The target was a DUF982 domain-containing protein from Hyphomicrobiales: MSKRYHERWKRPVTVQLPSHGMQIVGSTHDAAECLMELWLPKDTSRAYDEALRVCLAVYDGEEPPEAARSAFVAAAAAAAIPYDQ

The starting binder was an antibody Fv (each chain numbered sequentially, with H: marking heavy-chain residues, L: light-chain residues and no prefix the target's): VH: EVQLQESGPSLVKPSQTLSLTCSVTGDSITNNFWSWIRKFPGNKLEYMGYIHSSENIHYHPSLKSRISITRDTSKNQYYLQLNSVTTEDTATYYCASLNGTVWGAGTTVTVSS VL: DIVLTQSPATLSVTPGDSVSLSCRASQSVSTYLHWYQQKSHESPRLLIKYASTLLSGIPSRFSGSGSGTDFTLSINSVETEDFGMYFCQQSDFPIITFGGGTKLEIK

All structures and binding outcomes described here were predicted by computer, and none was measured.

The first mutant carried two swaps in CDR-H2, H:N56Y and H:H58Y. H:N56 had only grazed L52 and L56 on a target helix, and H:H58 had no lasting contact. Predicted affinity rose, and the mutant became the template, the design on which further swaps were made. H:Y56 lay against M36, L52 and L56, while H:Y58 still had no steady partner. An aromatic ring probably covered this nonpolar patch better than a small amide, although neither swap was tested alone.

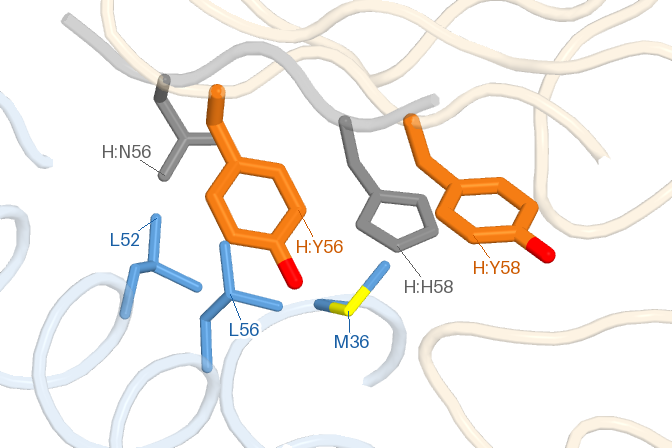
H:N56Y and H:H58Y, with old side chains in gray, new ones in orange and target residues M36, L52 and L56 in blue. These views use one predicted model apiece and draw its polar contacts as dashes; the discussion ignores those that don't recur across predictions.

Next, H:N99R in CDR-H3 was paired with L:P94V in CDR-L3. The asparagine had brushed E37, and the proline had rested on L56 and Y59. The modelled interaction got much weaker, and both swaps were dropped. The mutant could not be placed reliably on the target, so there were no new contacts to interpret. Either the bulk of arginine or the loss of the proline ring could have been responsible.

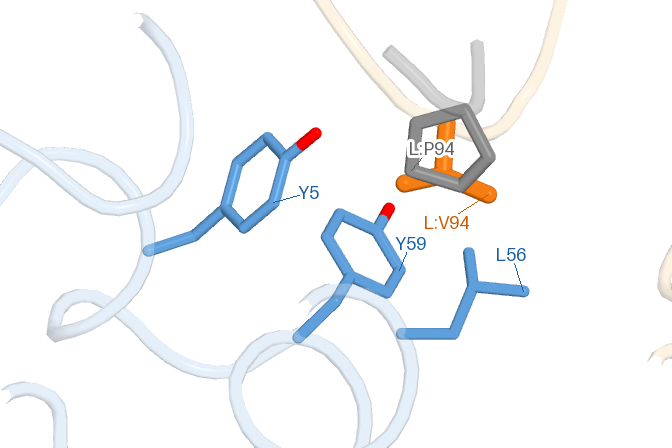
L:P94V beside target residues Y5, L56 and Y59.

H:H52F replaced a CDR-H2 histidine that lightly touched Y48 and L52. Predicted affinity fell sharply, so the histidine stayed. The phenylalanine made only glancing contact with Y48. H:Y56 left M36 and gained a hydrogen bond to the D49 backbone, while L:Y50 gained one to E33. The larger ring may have disturbed its neighbor's nonpolar packing while adding little of its own.

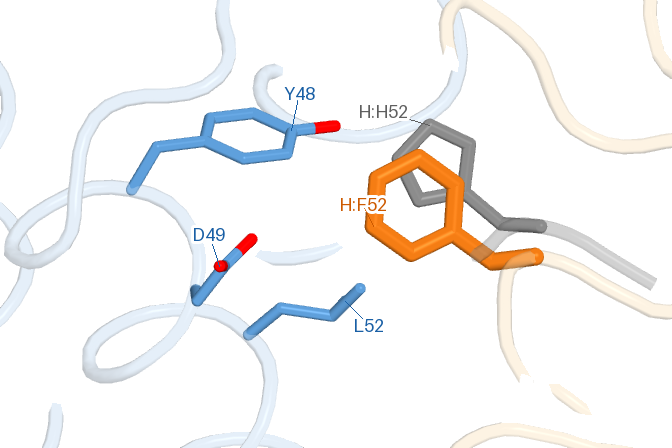
H:H52F with target residues Y48, D49 and L52.

Another mutant combined H:F33V in CDR-H1 with L:D92N in CDR-L3. H:F33 had sat against M36 and L52, while L:D92 had hydrogen-bonded to H6 and H29 and leaned on the latter. The result was a far weaker modelled interaction, and the template was kept. No dependable binding geometry emerged. Valine offers less nonpolar surface than phenylalanine, and asparagine lacks aspartate's charge, but the two effects could not be separated.

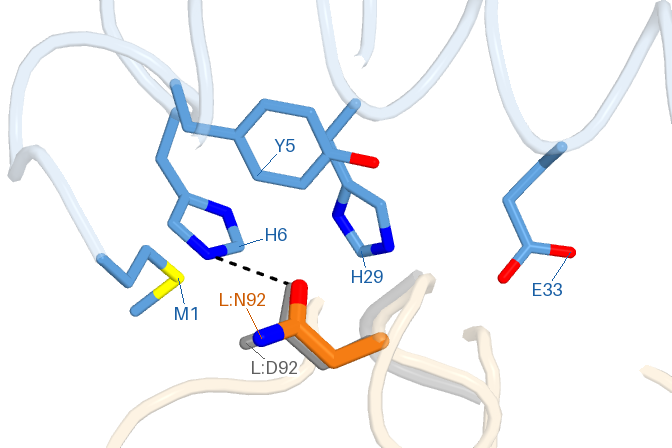
L:D92N among target residues Y5, H6, H29 and E33.

L:P94W put tryptophan in place of the proline lying against L56 and Y59. Predicted affinity fell steeply, and the swap was discarded. The complex was too uncertain to yield contacts. Proline both restrains a loop's backbone and presents a compact nonpolar surface, and tryptophan probably failed to reproduce that shape.

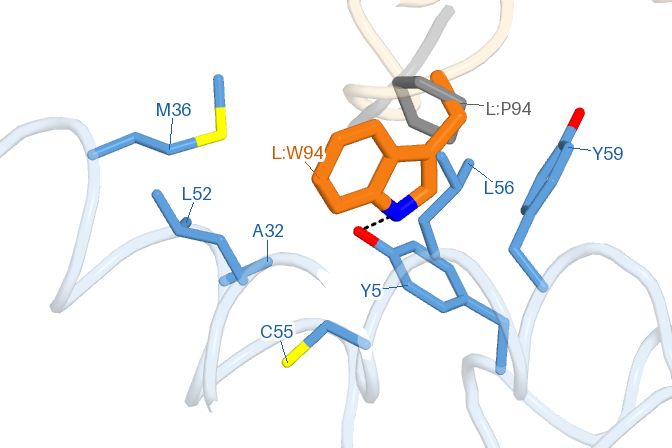
L:P94W with nearby target residues, including Y5, M36, L56 and Y59.

L:Y32D in CDR-L1 was then tried with L:F93L in CDR-L3. The tyrosine had contacted H29 and E33 and hydrogen-bonded to D30. The phenylalanine had covered A32 and M36, with a backbone hydrogen bond to Y5. The modelled interaction weakened, and neither swap was kept. L:L93 retained the bond to Y5 and touched E33, M36 and E37, but L:D32 put a negative charge beside E33. Also lost were the L:K49 salt bridge to E37, the L:Y50 contact with L38 and the L:S91 backbone hydrogen bond to H29. Repulsion from the acidic helix was a plausible cause, though the leucine may have contributed.

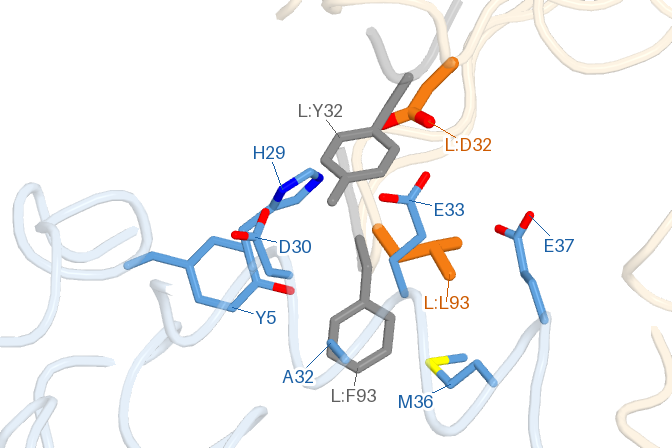
L:Y32D and L:F93L with target residues including Y5, H29, D30, E33 and M36.

L:I95T changed a CDR-L3 isoleucine that pressed against Y59. Predicted affinity rose, and the threonine entered the template. It only skimmed Y59, and H:L98 lost its contact with M36, so the contacts did not explain the gain.

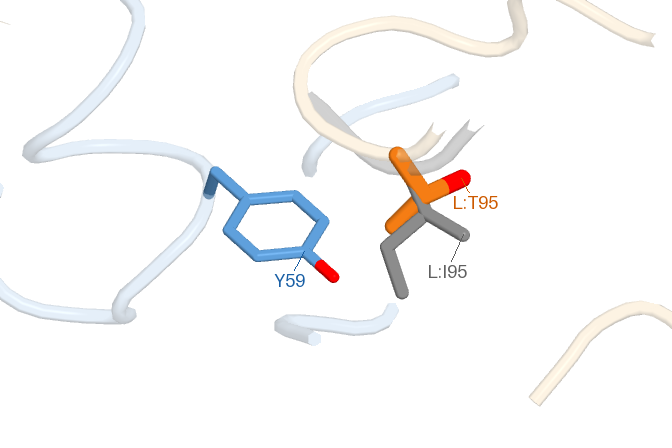
L:I95T next to target residue Y59.

In the same loop, L:F93T removed a ring that now touched A32, E33, M36 and E37, at a position with backbone hydrogen bonds to Y5 and H29. The modelled interaction got stronger, and this swap was carried forward too. L:T93 lay against Y59 instead. H:Y58 now reached L56 and Y59, and L:D92 gained a backbone hydrogen bond to H6. In exchange, H:Y50 left M36, and the hydrogen bonds from L:Y32 to D30 and from L:Y50 to E37 disappeared. A small, beta-branched residue apparently let the antibody settle into a different fit around Y59.

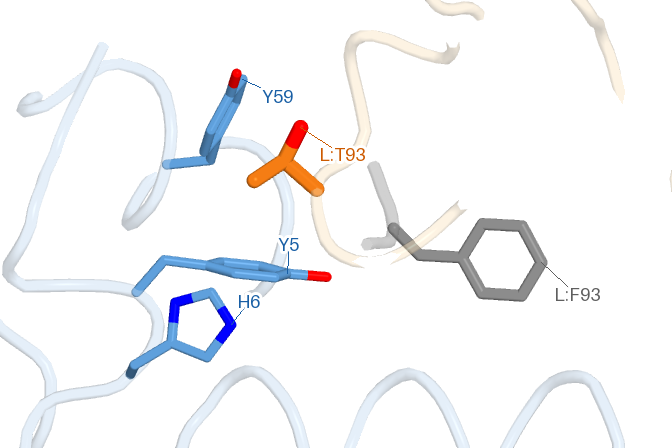
L:F93T with target residues Y5, H6 and Y59, the old binder superimposed on the new pose.

H:F33G stripped away the side chain that contacted M36 and L52. A large fall in predicted affinity followed, leaving the template unchanged. No trustworthy pose was found. Glycine would be expected to leave the nonpolar patch uncovered and might also loosen the loop.

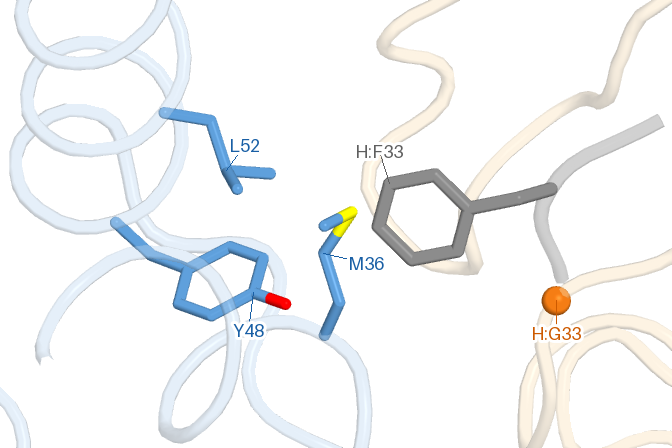
H:F33G facing target residues M36, Y48 and L52.

H:F33L exchanged the same ring, still resting on M36 and L52, for an aliphatic side chain. The modelled interaction became much weaker, and phenylalanine was retained. Leucine reached M36 but not L52. New contacts from H:H52 to Y48, and hydrogen bonds from H:H52 and H:S53 to D49, did not compensate. Hydrophobicity alone seemed insufficient without the breadth to span both M36 and L52.

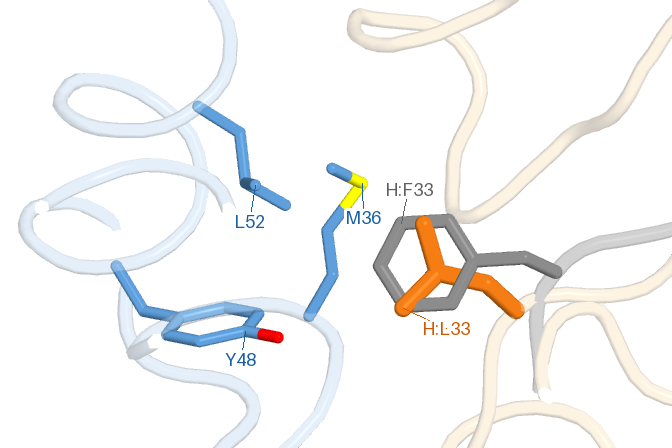
H:F33L with target residues M36, Y48 and L52.

In CDR-H2, H:E55T replaced a glutamate at the fringe of D49 and R53. Predicted affinity went up, making this mutant the template. The threonine nestled against R53. Glutamate had formed no salt bridge with that arginine, so a short neutral residue may have improved the packing while removing a negative charge near D49.

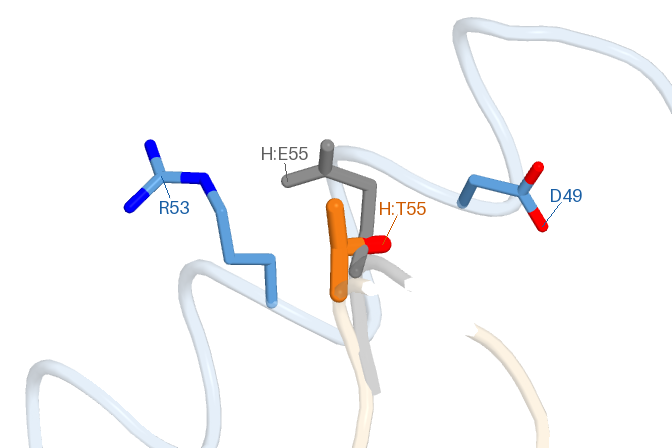
H:E55T near target residues D49 and R53.

L:D92L altered an aspartate that lay against H6 and hydrogen-bonded to it, with additional backbone hydrogen bonds to H6 and H29. The modelled interaction got weaker, and the swap was set aside. Leucine kept the packing and backbone bond at H6 but lost the side-chain bond and the link to H29. The position probably needed a polar group able to pair with histidine.

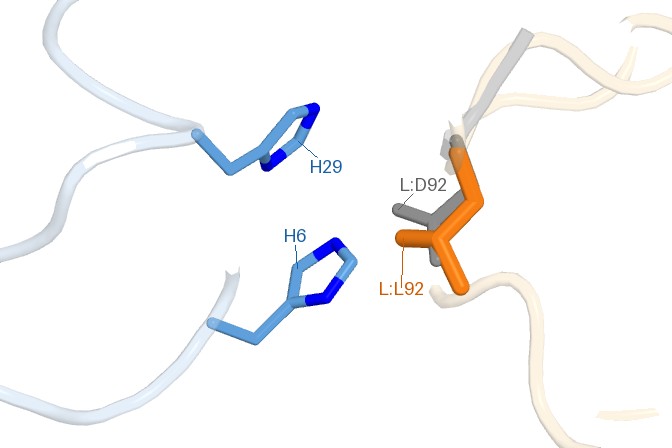
L:D92L alongside target residues H6 and H29.

L:Y32K, L:Y50D and L:T93V changed all three light-chain CDRs at once. L:Y32 had rested on H29 and E33, L:Y50 had made marginal contact with E33 and E37, and L:T93 had touched Y59. Predicted affinity rose, and all three swaps joined the template. L:K32 lay along E33 and formed salt bridges with both E33 and E37, while L:V93 stayed on Y59. However, L:D50 sat near the similarly charged E37, and L:D92 lost its backbone bond to H29. The salt bridges offered a likely explanation, consistent with the earlier decline when L:32 was acidic, but no mutant isolated the lysine's effect.

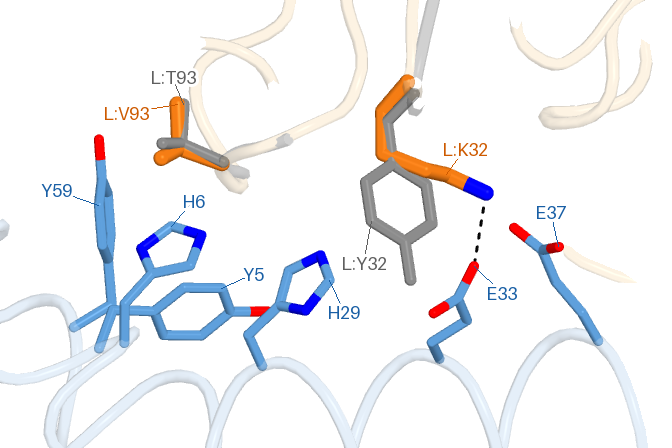
L:Y32K and L:T93V with target residues including H29, E33, E37 and Y59.

L:P94R replaced the proline, by now in contact with Y5, L56 and Y59. Predicted affinity dropped a long way, and the template stood. The prediction gave no credible placement on the target. As with valine and tryptophan, the loss of proline's compact, rigid shape may have mattered, and a charged group would also suit this largely nonpolar site poorly.

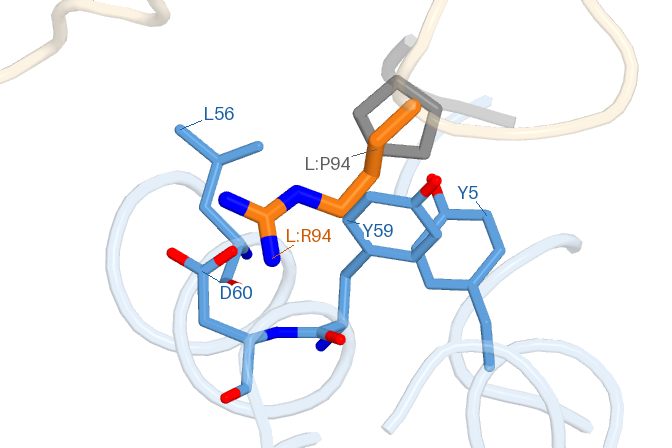
L:P94R superimposed on the earlier design's pose, with target residues Y5, L56, Y59 and D60.

H:F33V was then made alone, shortening the side chain that bridged M36 and L52. The modelled interaction was far weaker, and the swap was rejected. Valine scarcely reached M36 and lost L52. The unfavorable approach of L:D50 to E37 also vanished, without rescuing the mutant. Together with the glycine and leucine results, this suggested a need for the full aromatic ring.

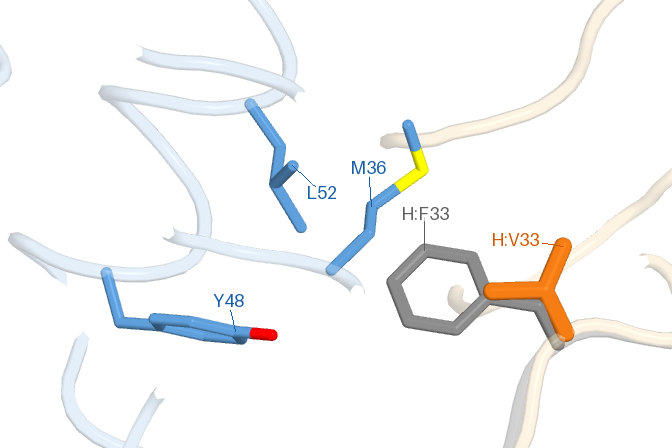
H:F33V opposite target residues M36, Y48 and L52.

The best design thus carried H:E55T, H:N56Y, H:H58Y, L:Y32K, L:Y50D, L:F93V and L:I95T. Its predicted affinity was far above that of the starting antibody, and its interface was modelled with confidence.

Its sequence was: VH: EVQLQESGPSLVKPSQTLSLTCSVTGDSITNNFWSWIRKFPGNKLEYMGYIHSSTYIYYHPSLKSRISITRDTSKNQYYLQLNSVTTEDTATYYCASLNGTVWGAGTTVTVSS VL: DIVLTQSPATLSVTPGDSVSLSCRASQSVSTKLHWYQQKSHESPRLLIKDASTLLSGIPSRFSGSGSGTDFTLSINSVETEDFGMYFCQQSDVPTITFGGGTKLEIK

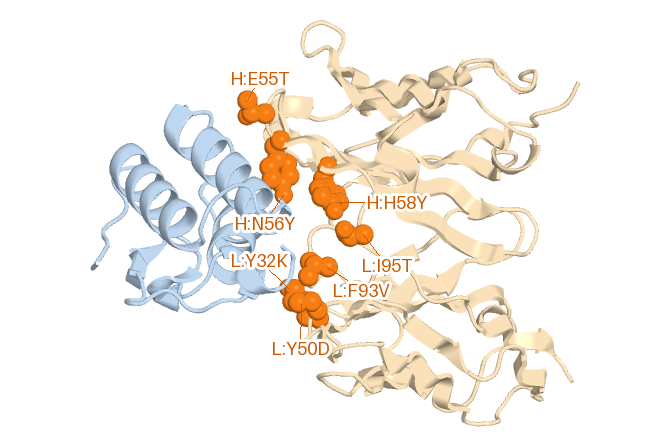
The whole final complex, with the target in pale blue, the binder in pale orange and side chains that differ from the start as orange spheres.

Overall, the predictions favored aromatic cover for the target's nonpolar helical surface: H:F33 on M36 and L52, H:Y56 on L52 and L56, and H:Y58 on L56 and Y59. In CDR-L3 they favored compact residues, with proline at L:94 against Y5, L56 and Y59, threonine or valine at L:93, and threonine at L:95, which ended up hydrogen-bonded to Y59. Around this core, they preferred aspartate at L:92 for bonding to H6 and threonine over glutamate at H:55. Lysine at L:32 appeared to suit E33 and E37, although it was tested only alongside other swaps, as was the less obviously helpful L:D50. The changes to avoid, by these predictions, were shrinking H:F33, replacing L:P94, putting phenylalanine at H:52 or leucine at L:92, and probably placing an acid at L:32.